The target is dynactin subunit 6 from Teratosphaeriaceae.

Target sequence: MTSTSRDSKRPSSIPAAKPPCQIHPSAVIAEKAVLVGTHQVTIGPNTILHPYAKISAENGPVVIGANSMIYENAIVGTSPDTSKSEQAVIIGDYVNIESGVVVEAKSIGDGSVVDVNAVVGRGAVLGRWCRVGPLERVKEGEVLEDYALVFGDGRKRIDSTAREGAEVRRARRVGQEKAVELVRKLVVDGKAKWME

Starting binder sequence: MSEEELLKKVRRFLKFMEEKAFKEARKENGDDDLDDEDYWIRYYINSSEYLEKYLDNPELRKKYKEFAKKEGLPDSIVEEIFKIILSEV

The predicted pose of the binder on its target:
């Protein structure tokens, strides 16, 4: 029963490097999701981090709003790069960050979707109700206006249905709330270990 | 079945249902011959919109249940999914 090495990959006795966390009681963090870094992570109500989602507050705080989903193997936050200034990553409400996505954005507005395996570069700004298609890449520092649709090998369009349809936007929010209700019934909530 | 396996199967099931509902909507609207890009844009924007509308279509419900059985989703999970999709809130 001697000491446990700090260099061990086994997490049993080594103090975990846990970021300061502000996690709403109704949020769900899957047991296999991880939060890393030394900056604050803030997670809003009803937001779900799926298994193997990673939040990296290693070079700036990460804020995620309400009713958002971070899917399996997605990475949200800036990489640890001391040659670059700190940058917060701000994810809004009703945002979906799909499987395998890497987001180093400065901000992603409410209702936006970043689809499977897309990449959003450092400092990018996405408005509300944007949609970045599967495997698409948003360049570092790029600014997408509200309702932007990136689909078809980098082509940019406007989602006029979302822009002009308040009922469509309302229905999408309801759909997200239903998805949250479903997933919270399926995922074992492990957030307690992050709230010490 | 592991948590991540269950979640993956549920997501494949939801996507299957969304695609089938969208295809049914296209048939009703006479839009059946879109090219691939137009199809993906229309699907990408609208697919979830039709899921609730067509969930009680008997032919589609049969296809949904067959797919779920092939995926190995428990019947209780499938019925809970249907209940949530049809809920009024």
């Amino acid at each position: 029963m001697t000491s446990t090495s700090r260099d061990s990959k086994r997490p049993s006795s080594i103090p975990a490097a846990k970021p300061p966390c502000q996690i709403h009681p109704s949020a769900v963090i899957a047991e296999k999701a991880v939060l890393v870094g030394t900056h604050q992570v803030t997670i809003g109500p009803n937001t779900i981090l799926h298994p193997y989602a990673k939040i990296s507050a290693e070079n700036g705080p990460v804020v995620i709003g309400a009713n958002s989903m971070i899917y399996e193997n997605a990475i949200v936050g800036t990489s640890p790069d001391t040659s670059k200034s700190e940058q917060a990553v701000i994810i809004g409400d009703y945002v979906n960050i799909e499987s395998g996505v890497v987001v180093e954005a400065k901000s992603i507005g409410d209702g936006s979707v970043v689809d499977v395996n897309a990449v959003v570069g450092r400092g990018a700004v996405l408005g509300r109700w944007c949609r970045v298609g599967p495997l698409e890449r948003v360049k570092e520092g790029e600014v997408l206006e509200d309702y932007a649709l990136v689909f078809g090998d980098g082509r940019k369009r406007i989602d006029s249905t979302a822009r002009e349809g308040a009922e469509v936007r309302r229905a999408r929010r309801v759909g997200q709330e239903k998805a949250v209700e479903l997933v919270r019934k399926l995922v074992v909530d492990g957030k307690a270990k992050w709230m010490e | 079945m592991s948590e991540e396996e269950l979640l993956k199967k549920v997501r494949r099931f939801l996507k299957f249902m969304e695609e089938k509902a969208f295809k049914e909507a296209r048939k009703e609207n006479g839009d059946d011959d879109l090219d691939d890009e137009d199809y993906w844009i229309r699907y990408y924007i609208n697919s979830s919109e039709y899921l609730e509308k067509y969930l009680d279509n008997p032919e589609l419900r049969k296809k949904y249940k067959e797919f779920a059985k092939k995926e190995g989703l428990p019947d209780s999970i499938v019925e809970e999914i249907f209940k949530i999709i049809l809920s009024e809130v």

All structures and effects on binding described here are computed predictions rather than experimental measurements.

The first design makes the binder edits L7→F, R11→S, E37→N and E52→K, and ranks far worse than the start. The complex cannot be modelled reliably, so only the old contacts offer clues. Binder L7 fits against target P51, L186 and V187, while binder R11, E37 and E52 all form salt bridges. Enlarging the leucine while removing or reversing those charges plausibly disturbs several patches at once. The start remains the parent sequence, the best so far and the basis for further edits.

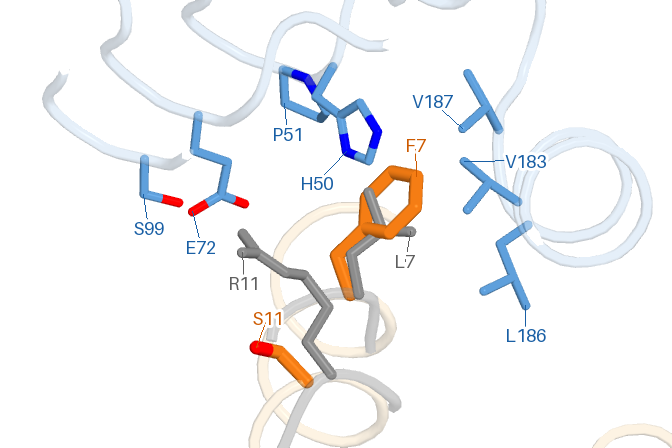
Binder edits L7→F and R11→S near target P51, E72, L186 and V187, with old side chains gray, new ones orange and target residues blue. Each close-up shows one of several predicted models, with close polar atoms joined by dashes; only those that persist from model to model count as bonds in the text.

With L7→M, R11→T and I84→V, predicted affinity decreases sharply. Methionine keeps target L186 and V187 but trades P51 for V183. Threonine loses the arginine's hold on target Y71, E72, E98 and S99, and the shorter valine no longer reaches target K185. These losses may all contribute, and none of the edits is kept.

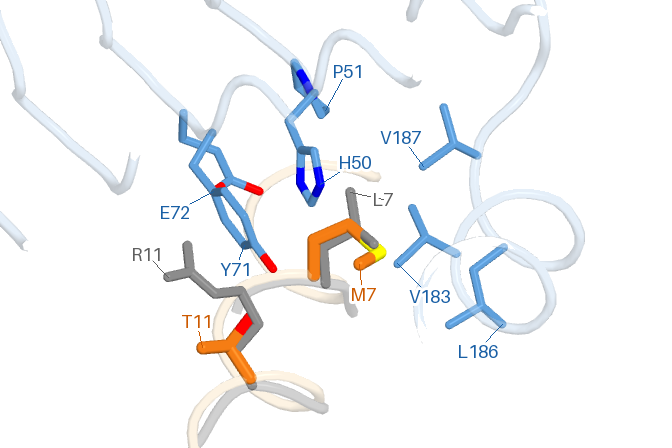
L7→M and R11→T beside target P51, Y71, E72 and L186.

The combination L6→I, I45→V, I81→K and V89→I is strongly disfavored by the calculation. No dependable placement of the binder emerges. One suspect is I81→K, which puts a charge where isoleucine lies against the nonpolar target L182, though I45→V also trims a side chain resting on target D159.

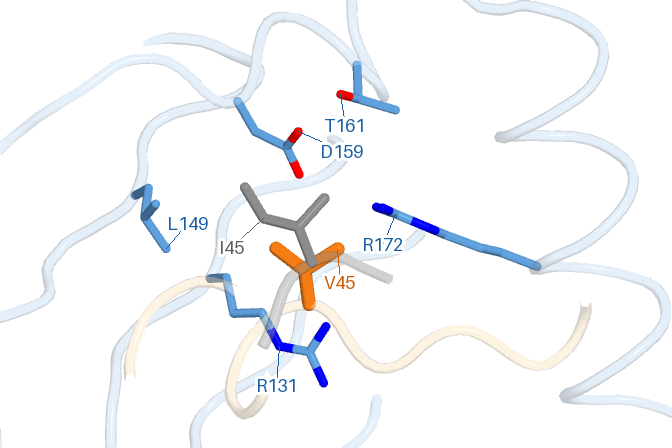
I45→V, overlaid on the earlier design's pose, near target D159, T161 and R172.

A design carrying K8→R, K15→R, N46→L and S87→E ranks better. Neither lysine has a lasting partner, whereas binder R8 forms a salt bridge with target E72, taking over from binder R11, and R15 brushes target E98 and V116. Arginine's reach and broad charged group may suit this acidic patch. Binder L46 gives up a marginal contact with target T161, and binder E87 keeps the backbone hydrogen bond to target K178 despite lying near the like-charged E181. All four edits enter the parent sequence.

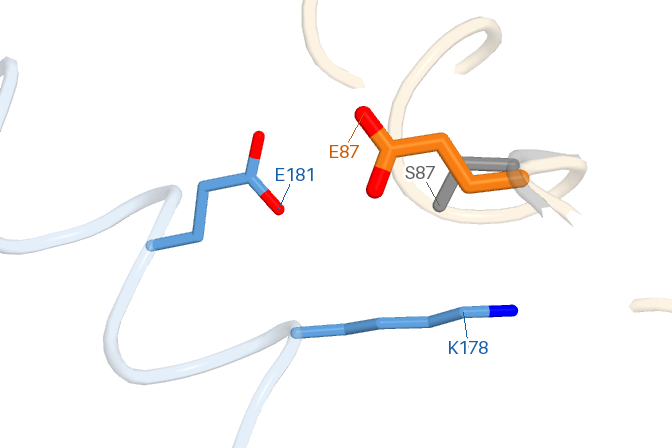
S87→E alongside target K178 and E181.

Predicted affinity increases with Y44→N, I45→A and I85→L. The tyrosine touches target D115, R131, P134, L149 and F151, and asparagine retains only R131, so the gain is not obvious locally. However, alanine still meets target T161, and leucine adds packing against target K178. Binder D38 also gains a salt bridge to target R157, while binder V10 and E37 reach target L182 and F151, respectively, although binder I41 leaves F151. Smaller side chains may let the second helix settle differently. This design becomes the parent sequence.

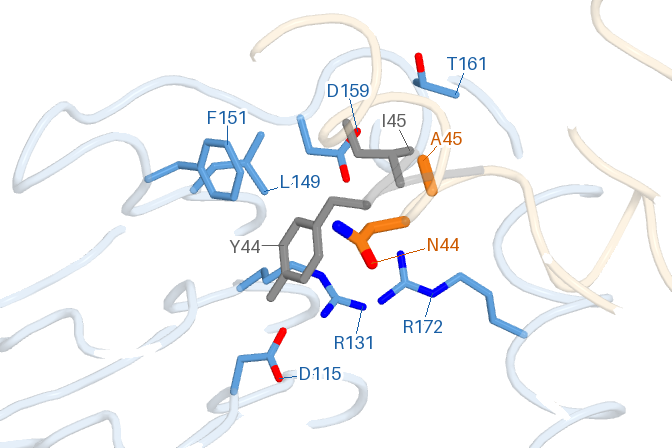
Y44→N and I45→A among target D115, R131, F151 and T161.

The edits R11→I, E37→R, N44→W and E52→D together rank far lower than the new parent sequence. Binder E37 pairs with target R155 and R157, so arginine there likely turns attraction into repulsion. The edits at binder positions 11 and 52 also remove salt bridges to target E98 and R170. Tryptophan spreads across target V113, R131 and R172, evidently without making up the difference.

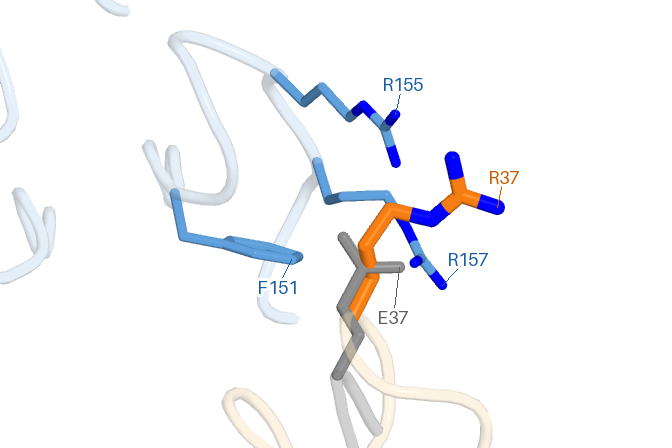
E37→R next to target F151, R155 and R157.

Introducing R11→N, S48→E and I77→V leaves predicted affinity about the same. Asparagine loses the salt bridge to target E98 and only grazes Y71, glutamate keeps target R172 but not A171, and binder position 77 stays peripheral. Binder R11 thus seems dispensable here, perhaps because R15 also pairs with target E98 in the parent sequence, which is retained.

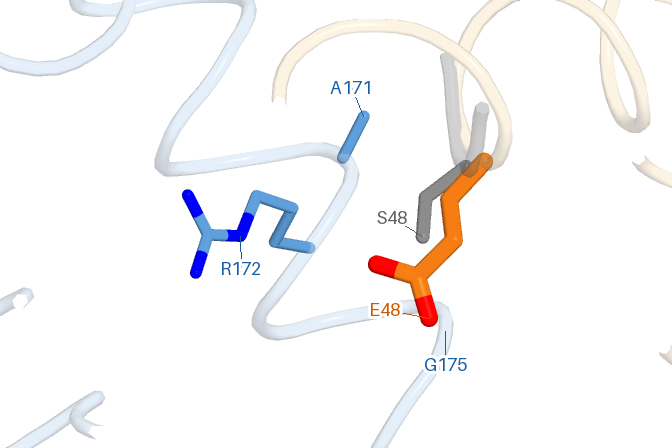
S48→E near target A171, R172 and G175.

The design with N29→D, E49→L and I77→V ranks about level with the parent sequence and is not adopted. Binder positions 29 and 77 have little or no contact with the target. Leucine at 49 lies against target E167 and A171 as the glutamate does, and removing the like charge beside E167 brings no evident net benefit.

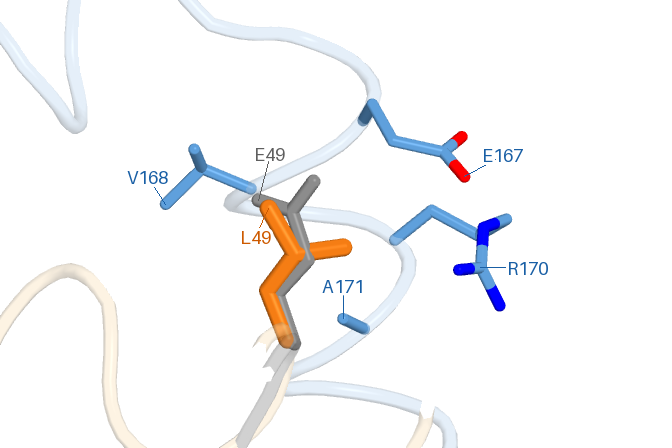
E49→L beside target E167, V168, R170 and A171.

Together, I41→V, I81→T and V89→S are predicted to impair binding severely. Valine at 41 keeps target R157 but loses L149, threonine brings a hydroxyl to the contact with target L182, and serine lets go of target V174. Binder R15 also loses its salt bridge to target E98. Each edit removes nonpolar surface from the interface, a plausible common cause.

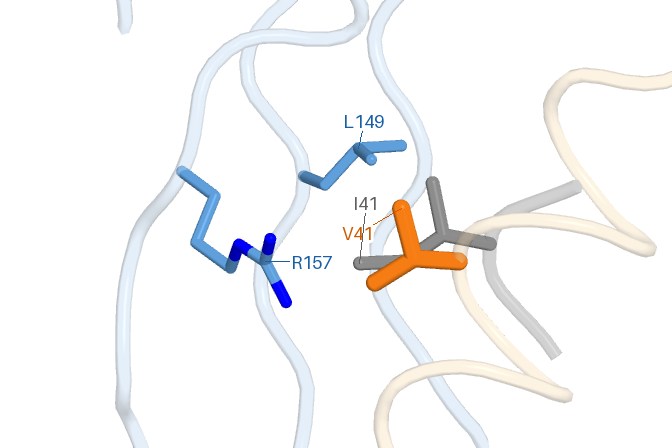
I41→V with target L149 and R157.

Combining E4→T, L7→A, E37→S and S48→H gives a design that ranks far worse. Threonine loses the salt bridge to target K32 and the contact with Y52, while alanine is too short to fill the leucine's place among target P51, L186 and V187. Serine offers a hydrogen bond to target R157 in place of the glutamate's salt bridges, and histidine shifts to target G175. The footholds of the first and second helices appear to erode together.

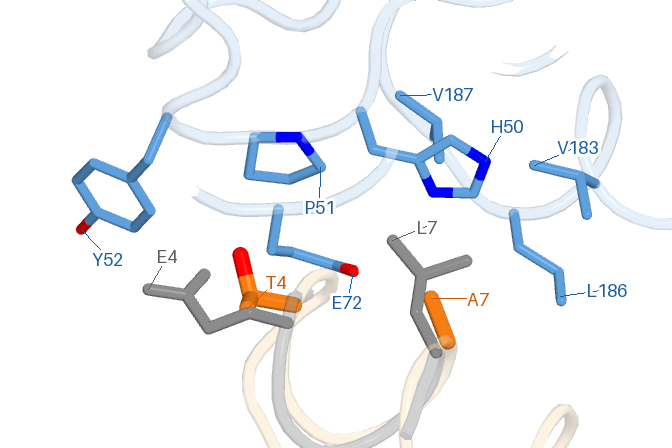
E4→T and L7→A near target P51, Y52, L186 and V187.

The calculation disfavors L6→Q, E80→D, L85→S and E87→P. Glutamine remains at the fringe of target L186, and aspartate preserves the salt bridge to target K185 but not the packing. At target K178, serine loses the leucine's side-chain contact, and the backbone hydrogen bond from binder position 87 disappears. A looser fit at the binder's C-terminus is a reasonable reading, though binder R8 also parts from target E72.

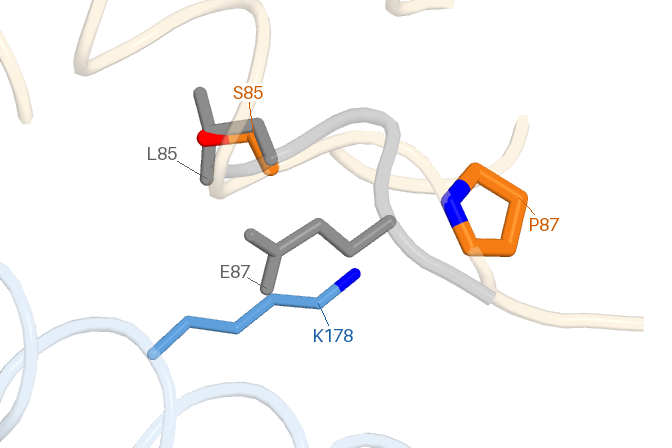
E87→P and L85→S around target K178, with the old binder superimposed on the new pose.

With N44→Y, A45→S and E52→L, the design ranks lower. The restored tyrosine reaches target F151, and serine adds a hydrogen bond to target D159. Leucine exchanges the salt bridge with target R170 for packing on K178, and binder S48 slips off target A171. The contacts do not clearly explain the result, but they show that new interactions need not add up to a better prediction.

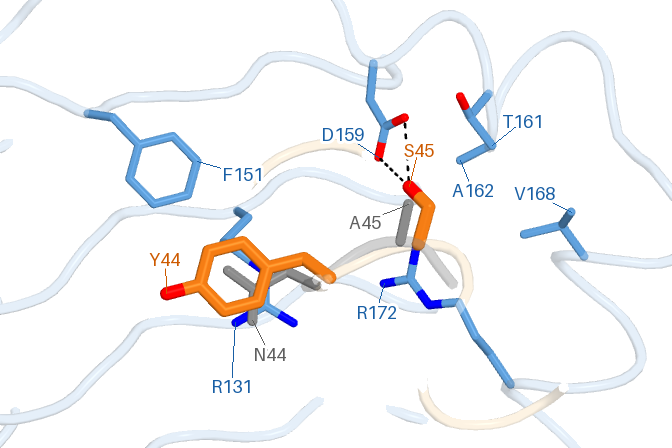
A45→S and N44→Y among target R131, F151, D159 and T161.

Predicted affinity decreases greatly with E37→K, A45→M, S48→D and I84→E. Methionine reaches widely, to target R131, L149, D159 and R172, but lysine forfeits the salt bridges to target R155 and R157, and aspartate makes only glancing contacts. Glutamate at 84 pairs with target K185 at the expense of much of the isoleucine's packing. The charge reversal and lost packing probably outweigh whatever methionine offers.

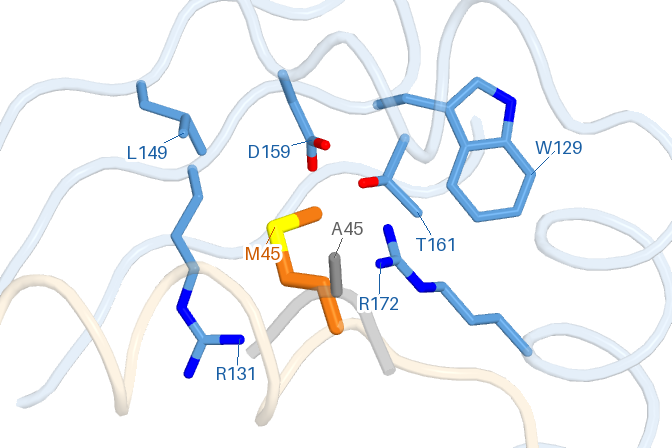
A45→M surrounded by target R131, L149, D159 and R172.

The set R8→Q, E52→Q and I84→R is predicted to impair binding. Glutamine at 8 reduces the salt bridge with target E72 to a hydrogen bond, and glutamine at 52 moves from target R170 to K178. Binder I84 lies across target K178, E181, L182 and K185, whereas arginine touches only K185, whose charge it shares. Though lined with charged residues, this stretch of target helix seems to present their hydrocarbon stems as a nonpolar seat.

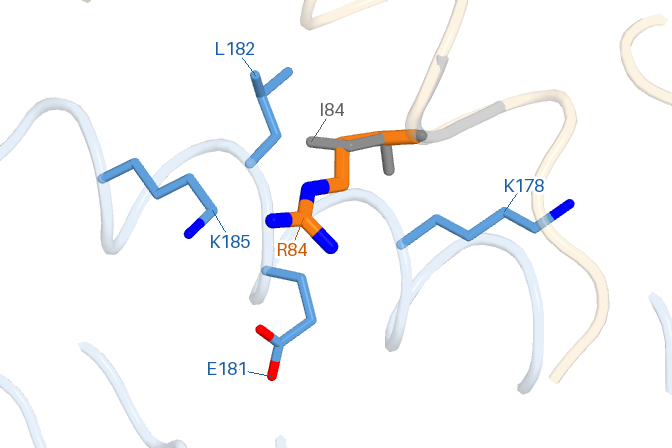
I84→R facing target K178, E181, L182 and K185.

A design with I41→V, E52→R and I84→L ranks worse. This time valine keeps target L149 and loses R157. Arginine abandons the salt bridge to target R170 for V174 and the backbone of A171. Leucine holds target E181 and L182 and gains a backbone hydrogen bond to K178, but no longer packs against K178 or K185. Shape may therefore matter as well as hydrophobicity at the binder's I41 and I84.

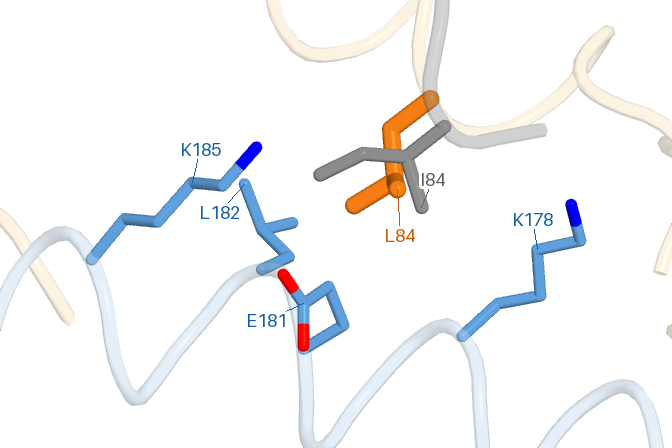
I84→L against target K178, E181, L182 and K185.

The calculation heavily disfavors R8→K, I41→Y, N44→Y and E49→S. Lysine at 8 fails to hold target E72, just as in the starting binder, and serine only skims target A171. Both tyrosines reach target F151, while binder E37 loses its contact with that ring. The added bulk may unsettle the second helix, though its effect cannot be separated from that of losing the arginine.

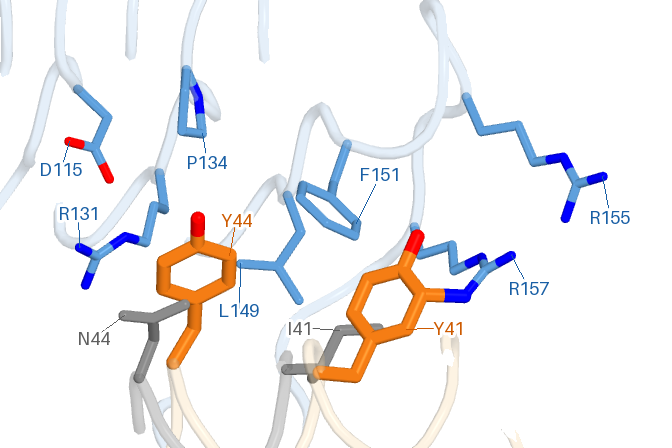
I41→Y and N44→Y near target R131, L149, F151 and R157.

After R11→N, E49→A and E87→D, the ranking is essentially unchanged, and the parent sequence stays. Asparagine again gives up target E98 without an evident net cost, and alanine withdraws from target E167. Aspartate behaves like the glutamate it replaces, sitting near target E181 and bonding to K178 through its backbone, an interaction that needs no particular side chain.

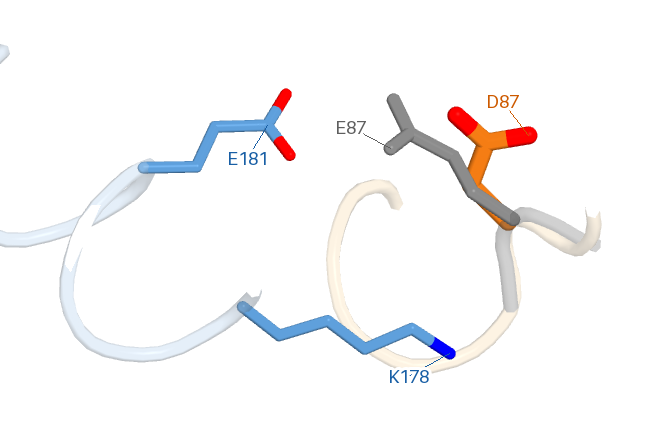
E87→D beside target K178 and E181.

The design combining L6→V, R11→G, R15→Y and E37→K ranks much lower. Valine sits more firmly on target L186, but neither binder position 11 nor 15 now pairs with target E98, and glycine may also destabilize the helix. Lysine at 37 still touches target F151 but cannot form salt bridges with R155 and R157. Lost charge complementarity at both patches is the likely explanation.

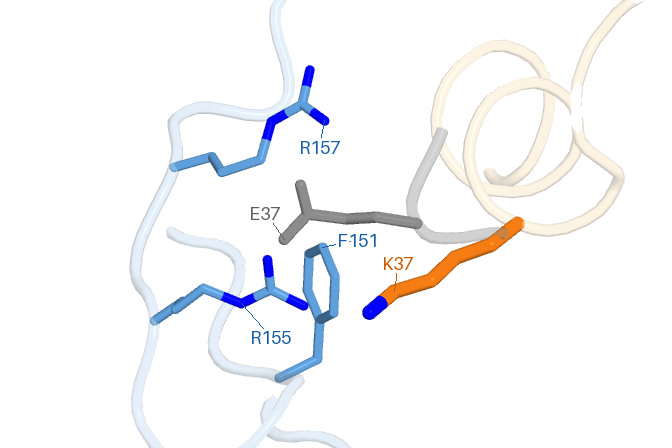
E37→K next to target F151, R155 and R157.

The best design overall carries K8→R, K15→R, Y44→N, I45→A, N46→L, I85→L and S87→E. It ranks far better than the start, and its interface is predicted with confidence.

Final binder sequence: MSEEELLRKVRRFLRFMEEKAFKEARKENGDDDLDDEDYWIRYNALSSEYLEKYLDNPELRKKYKEFAKKEGLPDSIVEEIFKILLEEV

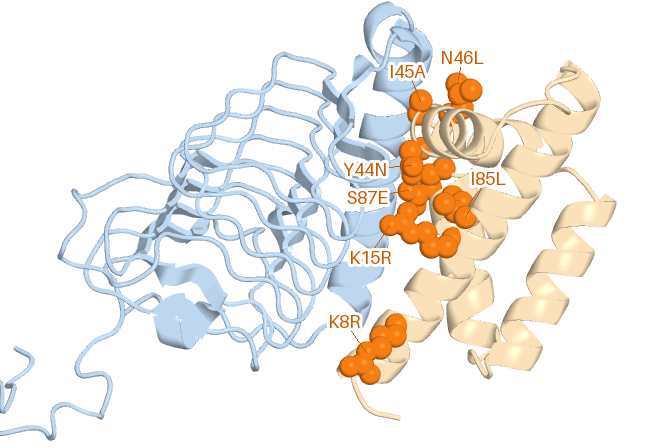
The whole final complex, with the target pale blue, the binder pale orange and side chains that differ from the start as orange spheres.

For this target, the predictions favor closely fitting aliphatic side chains flanked by complementary charges, although each positional preference is an inference from edits made in groups. On the binder's first helix, they favor leucine at 7 against target P51, L186 and V187, supported by binder E3 and V10, with glutamate at 4 for target K32. Arginines at 8 and 15 meet target E72 and E98, and with those present, binder position 11 tolerates asparagine.

On the second helix, the predictions favor glutamate at 37 facing target R155 and R157, isoleucine at 41 against target L149 and R157, and compact residues such as asparagine and alanine at 44 and 45. Every design replacing binder E52 ranks lower, whereas position 49 accepts leucine or alanine. On the fourth helix, isoleucines at 81 and 84 and leucine at 85 suit the target surface around K178 and L182, with binder E80 pairing with target K185. The changes to avoid, by these predictions, are removing or reversing the binder's charge at 37, leaving target E98 without a partner, placing aromatic rings at binder positions 41 and 44, and shortening, reshaping or making polar the binder's L7, I41, I81 and I84.